Researcher: A tyrosine sits amid the strands that make up most of this site on a Pseudomonas YcgL domain-containing protein. The binder is an antibody Fv, numbered sequentially along each chain.

Target: MYTYHIEYRFNKEPRTYLLELKAPQLAEHEAAMHLLELHLGDAENSLVMPTADSTPEQILEHAERVGLTDIRVVSRSN

Starting design: VH: QVQLVQSGAEVKKPGASVKVSCKAFGYTFTSSFLHWVRQAPGQGLEWVGWIHPKIGITRYAQKFQGRVTMTRDTSISTAYMELSRLRSDDTAVYYCARPGPYNHVHLDSWGQGTMVTVSS VL: DIQMTQSPSSVSASVGDRVTIACQASQYIRDYLNWYQQRPGKAPQLLIYAASSLQSGVPSRFSGSGSGTDFTLTINSLQPEDFATYYCQQFAELPLTFGGGTKLEIK

Backbone model:
Amino acid sequence: MYTYHIEYRFNKEPRTYLLELKAPQLAEHEAAMHLLELHLGDAENSLVMPTADSTPEQILEHAERVGLTDIRVVSRSN
Amino acid sequence: QVQLVQSGAEVKKPGASVKVSCKAFGYTFTSSFLHWVRQAPGQGLEWVGWIHPKIGITRYAQKFQGRVTMTRDTSISTAYMELSRLRSDDTAVYYCARPGPYNHVHLDSWGQGTMVTVSS
Amino acid sequence: DIQMTQSPSSVSASVGDRVTIACQASQYIRDYLNWYQQRPGKAPQLLIYAASSLQSGVPSRFSGSGSGTDFTLTINSLQPEDFATYYCQQFAELPLTFGGGTKLEIK
């Protein structure tokens, strides 16, 4: 298991999300998908997830529309 | 305002199980993790685990793995913690707690606690 | 697991004093640390999150500092209602772990 902290802003307020995954790497758009799931229904227009065909850029643009910005992955295992 | 209301005190014998409930008010129950933390008399705080009510994901501290089960009923905004094969060192106040928005692990709302006493 | 060590285990101080409480992590945790206050017979209450961020509704006499492994909670101008036990808690990894507590007693 690998520990990740996803640092981000939600509606401009700084946040972090602790996540354990079996995957040894986590790309920013994959982190954005985890945040979109976490924030599903939390505000505004957050009931729709990106489609399976979405590109990394489209996923990040979707996250931005929901208010998720400045997404940064911090690996924490050591 | 956020409020977490727990079930009443329990007295159990060693080897039994206990199920503590935590009913949530004043927020969308499915939007936050729910944590369980215990405190033995005169002792510090110990994290038991968490459940995410929307997606059903659980994580337990290793010492409770195999003995604890966390569940929820979203229709009544209620979480449950069941601890089995009780022993005397499980005697503690058990709290449910909800994180604030920052990091899902800074526990800004706590239930009143449920005393579980395990005695022969 | 990350062990959290608090010092001192208890402290006595007078109203108006400045009090500091230390917390040390067994591993590097950046600023992934929270502070709680627990009054006798009550559930804990969050004071500080992410090492230095003051929780809404907490008096400004409370402050937190530190990063890495060494952290400090400071209470400026101690008040009678600050008589409590204080816990640090790391969130760098699971399981979440708490310090052993620091009991603040008023002289």

Modeller: Every verdict on binding here comes from computation, as does every structure, and none is measured.

Researcher: What does heavy-chain N103S + H104N do?

Modeller: The result is expected to be a much stronger binder and becomes the working design. Heavy-chain His104 lies against target Tyr17 and Leu38; asparagine keeps Tyr17, rests on Leu18 and hydrogen-bonds to its backbone. Heavy-chain Ser103 only grazes target Thr16, and neighbouring Tyr102 loses some packing. A small amide plausibly suits the strand's backbone, though neither mutation is isolated.

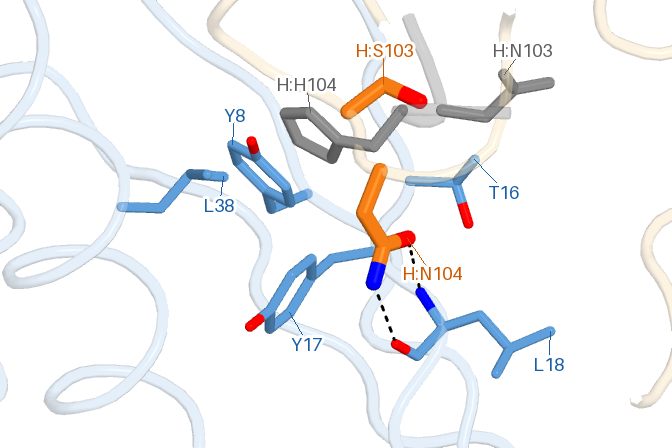
Heavy-chain N103S + H104N near target Thr16, Tyr17 and Leu18, with old side chains gray, new ones orange and target residues blue. Dashes in these pictures mark polar contacts in a single prediction; some don't hold up in repeat predictions, and the text doesn't count them.

Researcher: And heavy-chain I57R + G100S + Y102R?

Modeller: A stronger binder is expected, so all three carry forward. Heavy-chain 102 trades packing against target Arg15 for a backbone-to-backbone hydrogen bond with Thr16, which heavy-chain Ser103 now bonds to as well. That may outweigh light-chain Arg30 losing its salt bridge to target Glu7. The other two mutated positions make no lasting contact.

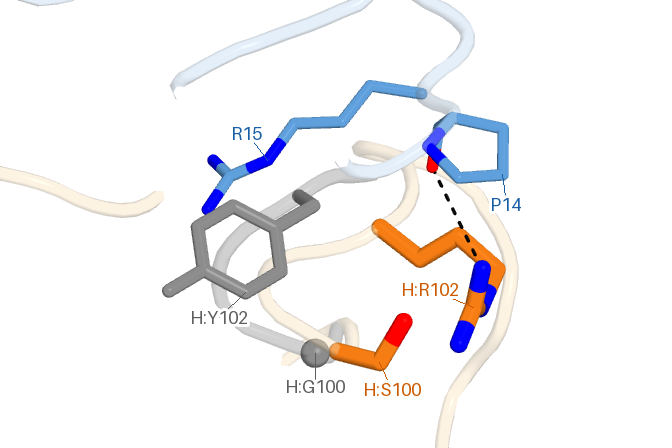
Heavy-chain G100S + Y102R near target Pro14 and Arg15, with the old binder overlaid on the new pose.

Researcher: What about heavy-chain F33Y + N104P + H106T + light-chain R30Y?

Modeller: That is expected to be a much weaker binder, with no reliable placement on the target. Proline lacks asparagine's hydrogen-bond donors, so it may forfeit the bond to target Leu18.

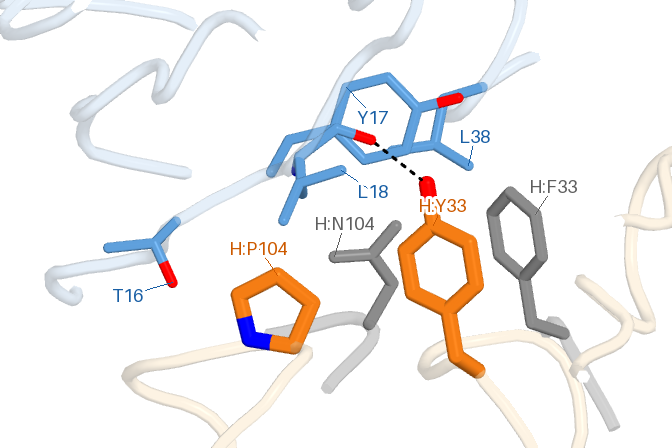
Heavy-chain F33Y + N104P near target Tyr17 and Leu18.

Researcher: Heavy-chain K54I + light-chain Y32K?

Modeller: Expect a weaker binder. Isoleucine gains packing against target Leu40 and Gly41. Light-chain Lys32 still touches target His5 but, despite its complementary charge, loses tyrosine's hydrogen bond to Glu7. Light-chain hydrogen bonds to target Arg76 also disappear, and these losses may dominate.

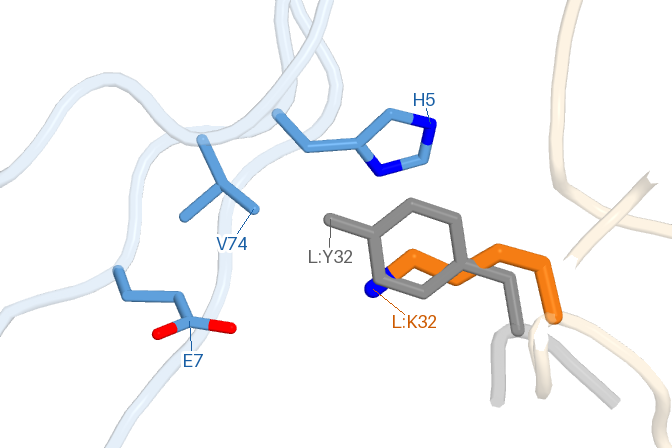
Light-chain Y32K near target His5 and Glu7.

Researcher: How does heavy-chain R102K + light-chain L94I fare?

Modeller: It is predicted to be a much weaker binder. Lysine keeps the backbone bond to target Thr16 and adds a salt bridge to Glu13, while isoleucine still covers Leu18 and Glu20. Heavy-chain Ser103 loses its hydrogen bond, but the contacts don't explain so large a drop.

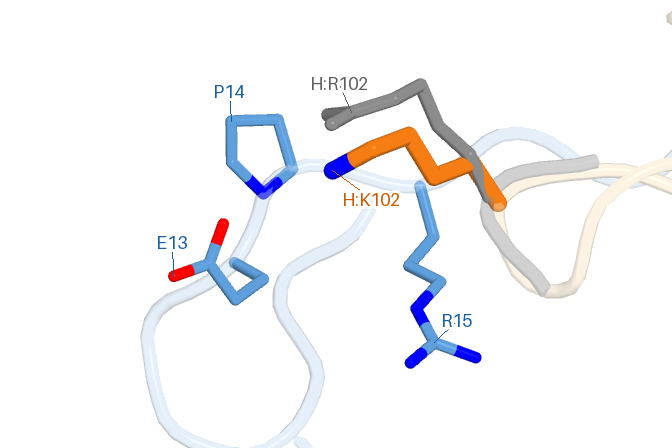
Heavy-chain R102K near target Glu13, Pro14 and Arg15.

Researcher: And heavy-chain P101W + R102F?

Modeller: A weaker binder is expected. The loop's backbone bonds from these positions to target Arg15 and Thr16 vanish, while phenylalanine leans on Arg15. Two adjacent bulky rings may push the loop out of alignment.

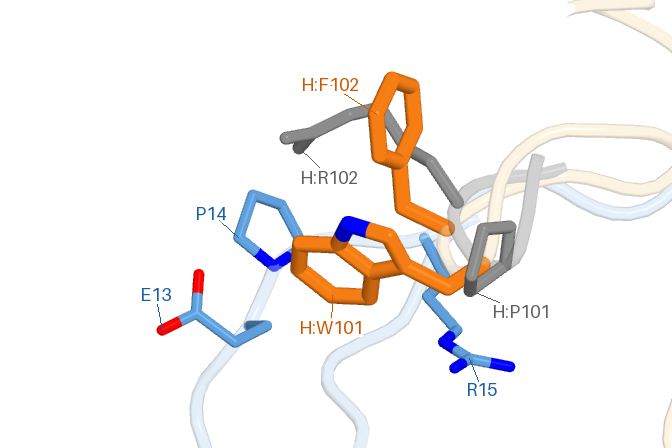
Heavy-chain P101W + R102F near target Pro14 and Arg15.

Researcher: What comes of heavy-chain N104Y + light-chain R30F?

Modeller: This step is expected to give a much weaker binder. Its position on the target is uncertain, so I can only suggest that rings fit poorly where asparagine meets target Leu18 or arginine meets Val74.

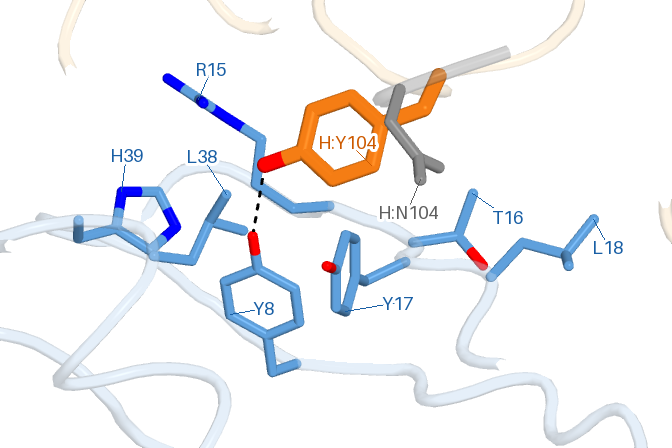
Heavy-chain N104Y near target Tyr17, Leu18 and Leu38.

Researcher: Heavy-chain N104H + light-chain E93G + L94F?

Modeller: Again the prediction is a much weaker binder, without a dependable structure. The step removes both the amide beside target Leu18 and the carboxylate paired with Arg76; either could matter.

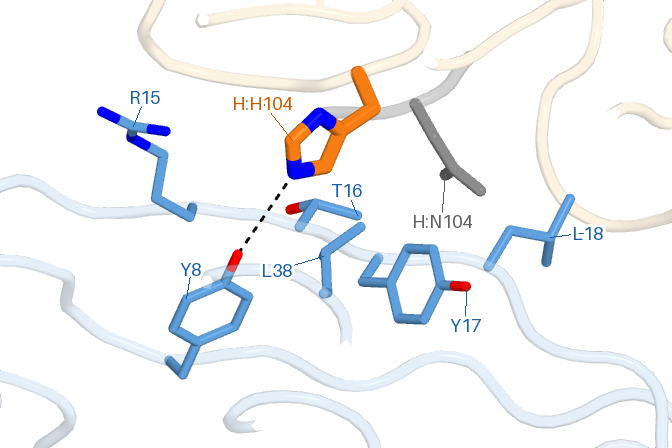
Heavy-chain N104H near target Tyr17, Leu18 and Leu38.

Researcher: And heavy-chain R102Y + S103N + N104H + light-chain R30Y?

Modeller: That too is expected to be a much weaker binder, and no clear binding mode emerges. Restoring these starting heavy-chain residues may undo hydrogen bonds to target Thr16 and Leu18.

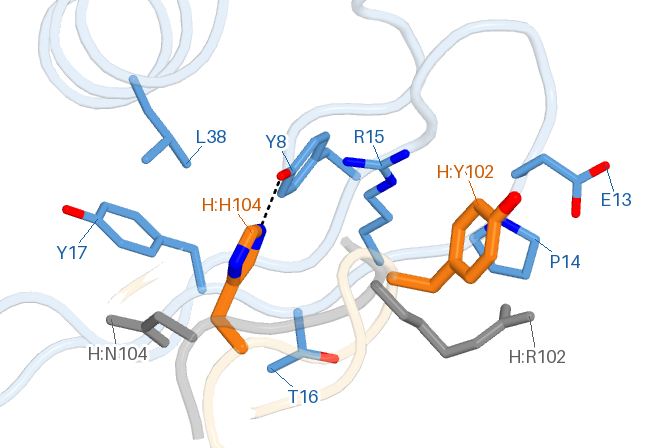
Heavy-chain R102Y + N104H near target Arg15, Thr16 and Tyr17.

Researcher: What about heavy-chain R102Y + N104H + light-chain L94F?

Modeller: Expect a much weaker binder, with contacts too uncertain to read. Histidine replacing the asparagine beside target Leu18 is common to this step and the previous two, making it a suspect.

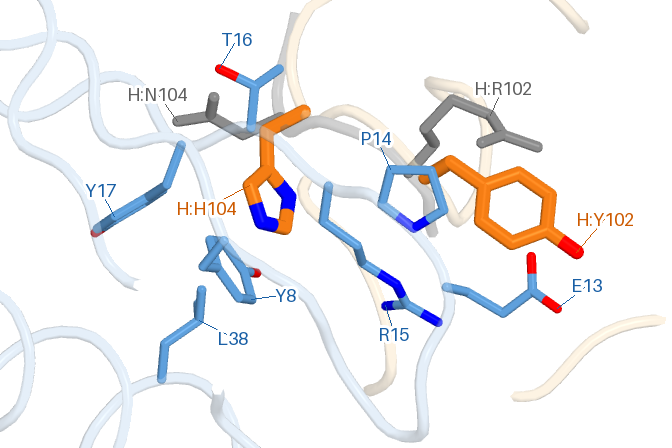
Heavy-chain R102Y + N104H near target Pro14, Tyr17 and Leu38.

Researcher: Heavy-chain H52V + light-chain F91N?

Modeller: It is expected to be a comparable binder, and the working design stays. Heavy-chain His52 only brushes target Leu38, so valine has little to lose. Light-chain Asn91 gives up the packing and backbone bond to target His5; the contacts don't show why that is tolerated.

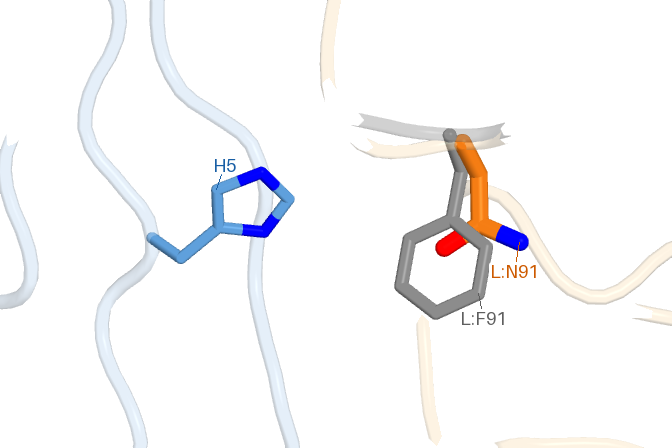
Light-chain F91N near target His5.

Researcher: And heavy-chain F33V + R102Y + H106T + light-chain F91Y?

Modeller: This is expected to be a stronger binder and becomes the working design. Heavy-chain Tyr102 keeps arginine's backbone bond and also lies across target Pro14, Arg15 and Thr16. That broad contact may offset lost packing between heavy-chain 33 and target Tyr17, and between light-chain 91 and target His5, plus heavy-chain Ser103's lost hydrogen bond. No single mutation can take the credit.

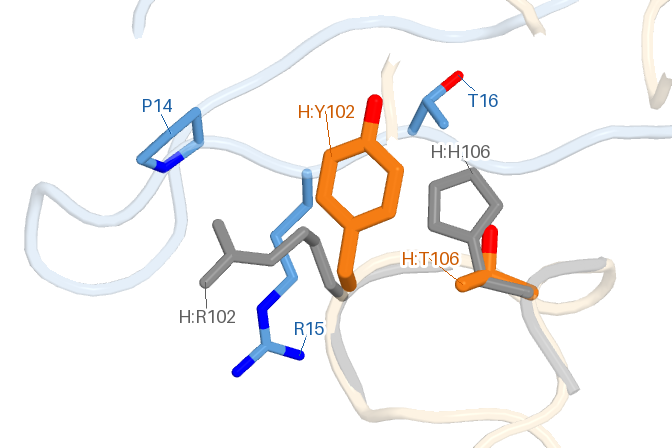
Heavy-chain R102Y + H106T near target Pro14, Arg15 and Thr16.

Researcher: What does heavy-chain P99G + light-chain S53N + E93G do?

Modeller: A much weaker binder is predicted. Light-chain Gly93 cannot keep the salt bridge to target Arg76. The other two positions have no stable target contact, yet heavy-chain Tyr102 and Ser103 lose packing, perhaps because replacing proline with glycine loosens their loop.

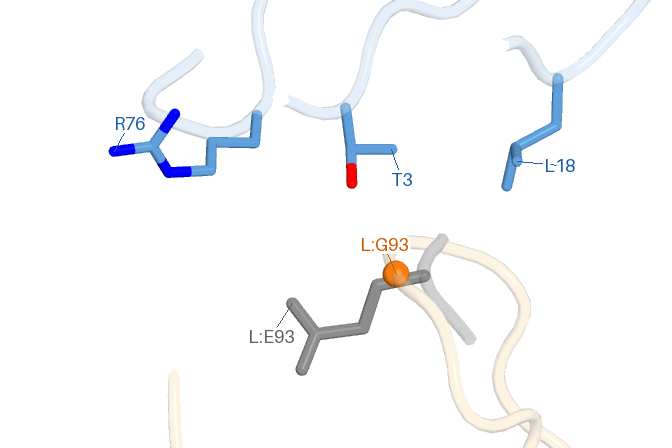
Light-chain E93G near target Thr3, Leu18 and Arg76.

Researcher: Heavy-chain Y102F + N104W + light-chain I29E?

Modeller: The variant is expected to be a much weaker binder and cannot be placed with confidence. Tryptophan may be too large for asparagine's spot against target Tyr17 and Leu18.

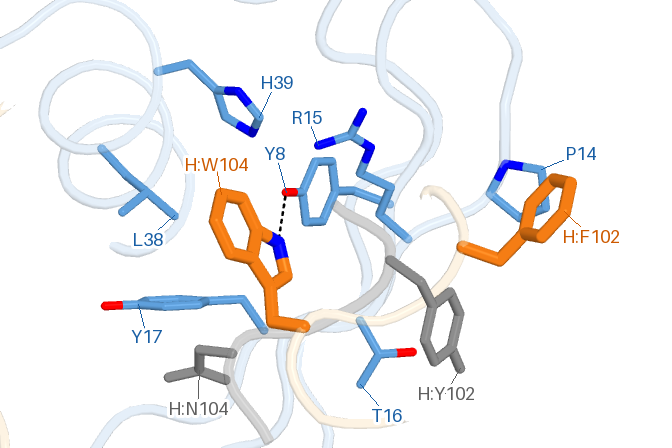
Heavy-chain Y102F + N104W near target Arg15, Thr16 and Tyr17.

Researcher: How about heavy-chain R59F + light-chain R30K?

Modeller: Expect a weaker binder. Lysine gains a salt bridge to target Glu7 and avoids arginine's like-charge encounter with Arg72, but loses packing on Val74. Phenylalanine merely rests against target Glu20, where arginine forms a salt bridge, which may be the greater cost.

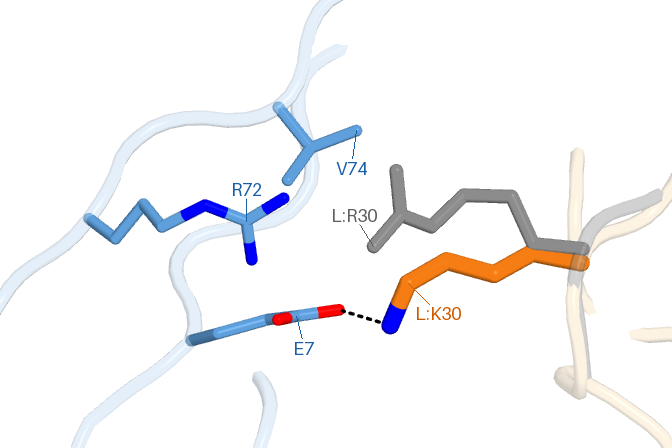
Light-chain R30K near target Glu7, Arg72 and Val74.

Researcher: And heavy-chain R57K + Y102G + V105L?

Modeller: The prediction is a much weaker binder. Glycine bonds through its backbone to target Tyr8, abandoning tyrosine's hold on Pro14, Arg15 and Thr16. Leucine keeps target Leu18 and reaches Thr16, apparently without compensating.

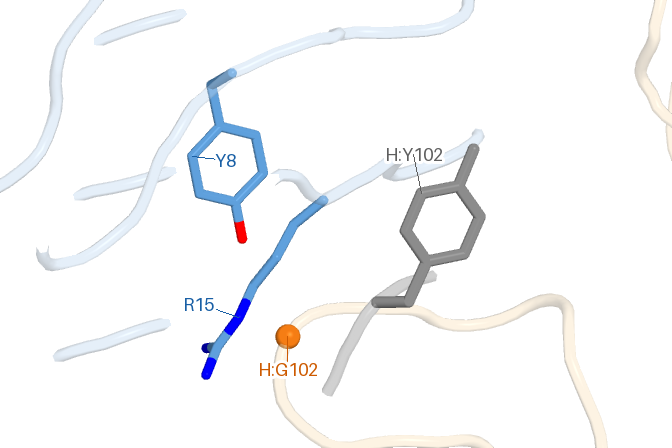
Heavy-chain Y102G near target Tyr8 and Arg15, with the old binder overlaid on the new pose.

Researcher: Heavy-chain R57I + N104H + V105D + light-chain Y91F?

Modeller: That is expected to be a much weaker binder. Histidine returns to target Tyr17 and Leu38, losing the Leu18 backbone bond, and aspartate puts a charge against nonpolar Leu18. Both plausibly outweigh phenylalanine's added packing on target His5 and Thr16.

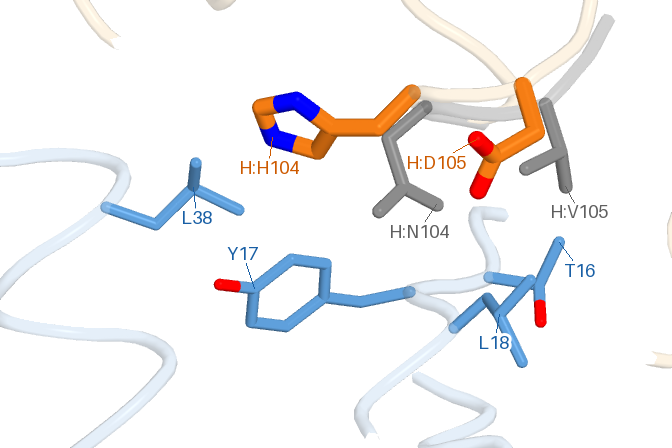
Heavy-chain N104H + V105D near target Tyr17, Leu18 and Leu38.

Researcher: What about heavy-chain N104V + V105Y?

Modeller: A much weaker binder is expected, with no trustworthy arrangement. Valine's side chain cannot hydrogen-bond to target Leu18, and tyrosine may crowd that residue.

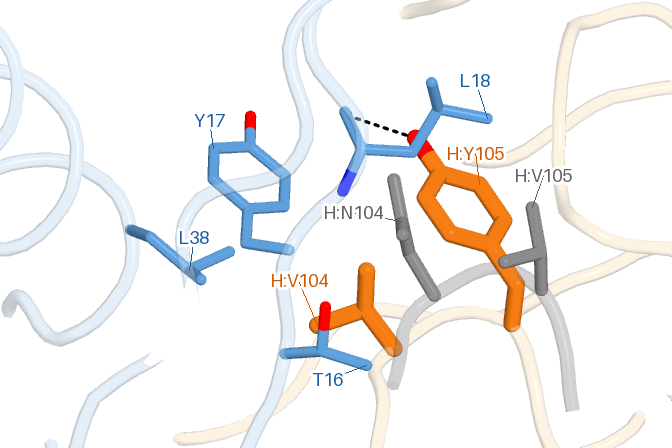
Heavy-chain N104V + V105Y near target Tyr17 and Leu18.

Researcher: Which design comes out best, and what does this target want?

Modeller: The predicted best is the working design, expected to be a much stronger binder than the start. It carries heavy-chain F33V + I57R + G100S + N103S + H104N + H106T + light-chain F91Y.

Its sequence: VH: QVQLVQSGAEVKKPGASVKVSCKAFGYTFTSSVLHWVRQAPGQGLEWVGWIHPKIGRTRYAQKFQGRVTMTRDTSISTAYMELSRLRSDDTAVYYCARPSPYSNVTLDSWGQGTMVTVSS VL: DIQMTQSPSSVSASVGDRVTIACQASQYIRDYLNWYQQRPGKAPQLLIYAASSLQSGVPSRFSGSGSGTDFTLTINSLQPEDFATYYCQQYAELPLTFGGGTKLEIK

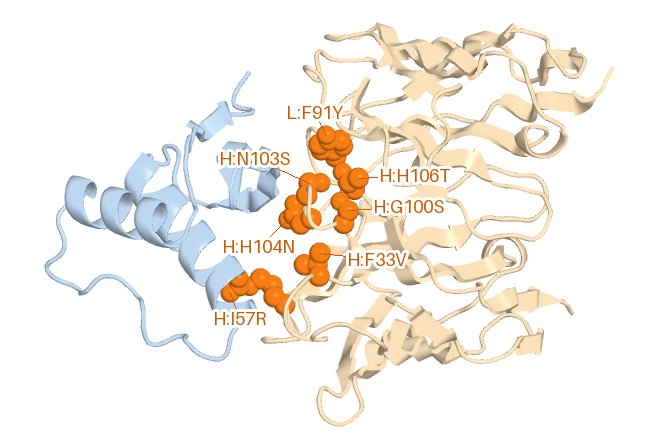
The final complex, with the target pale blue, the binder pale orange and side chains that differ from the start as orange spheres.

Modeller: The predictions favor a heavy-chain loop that follows the target strand from Pro14 to Leu18 and hydrogen-bonds to its backbone. That means heavy-chain Pro101, a broad tyrosine ring at 102, small Ser103, an asparagine amide at 104 and compact, nonpolar Val105. Every step replacing that asparagine is predicted to weaken binding greatly, though always alongside other mutations.

Around the loop, they favor opposite charges: heavy-chain Arg59 facing target Glu20, and light-chain Glu93 facing target Arg76. Light-chain Tyr32 supplies a ring for target His5 and a hydrogen bond for Glu7, while light-chain Leu94 covers target Leu18. They argue against rings at heavy-chain 104, charge at 105, glycine at 99 or 102, and giving up either salt bridge.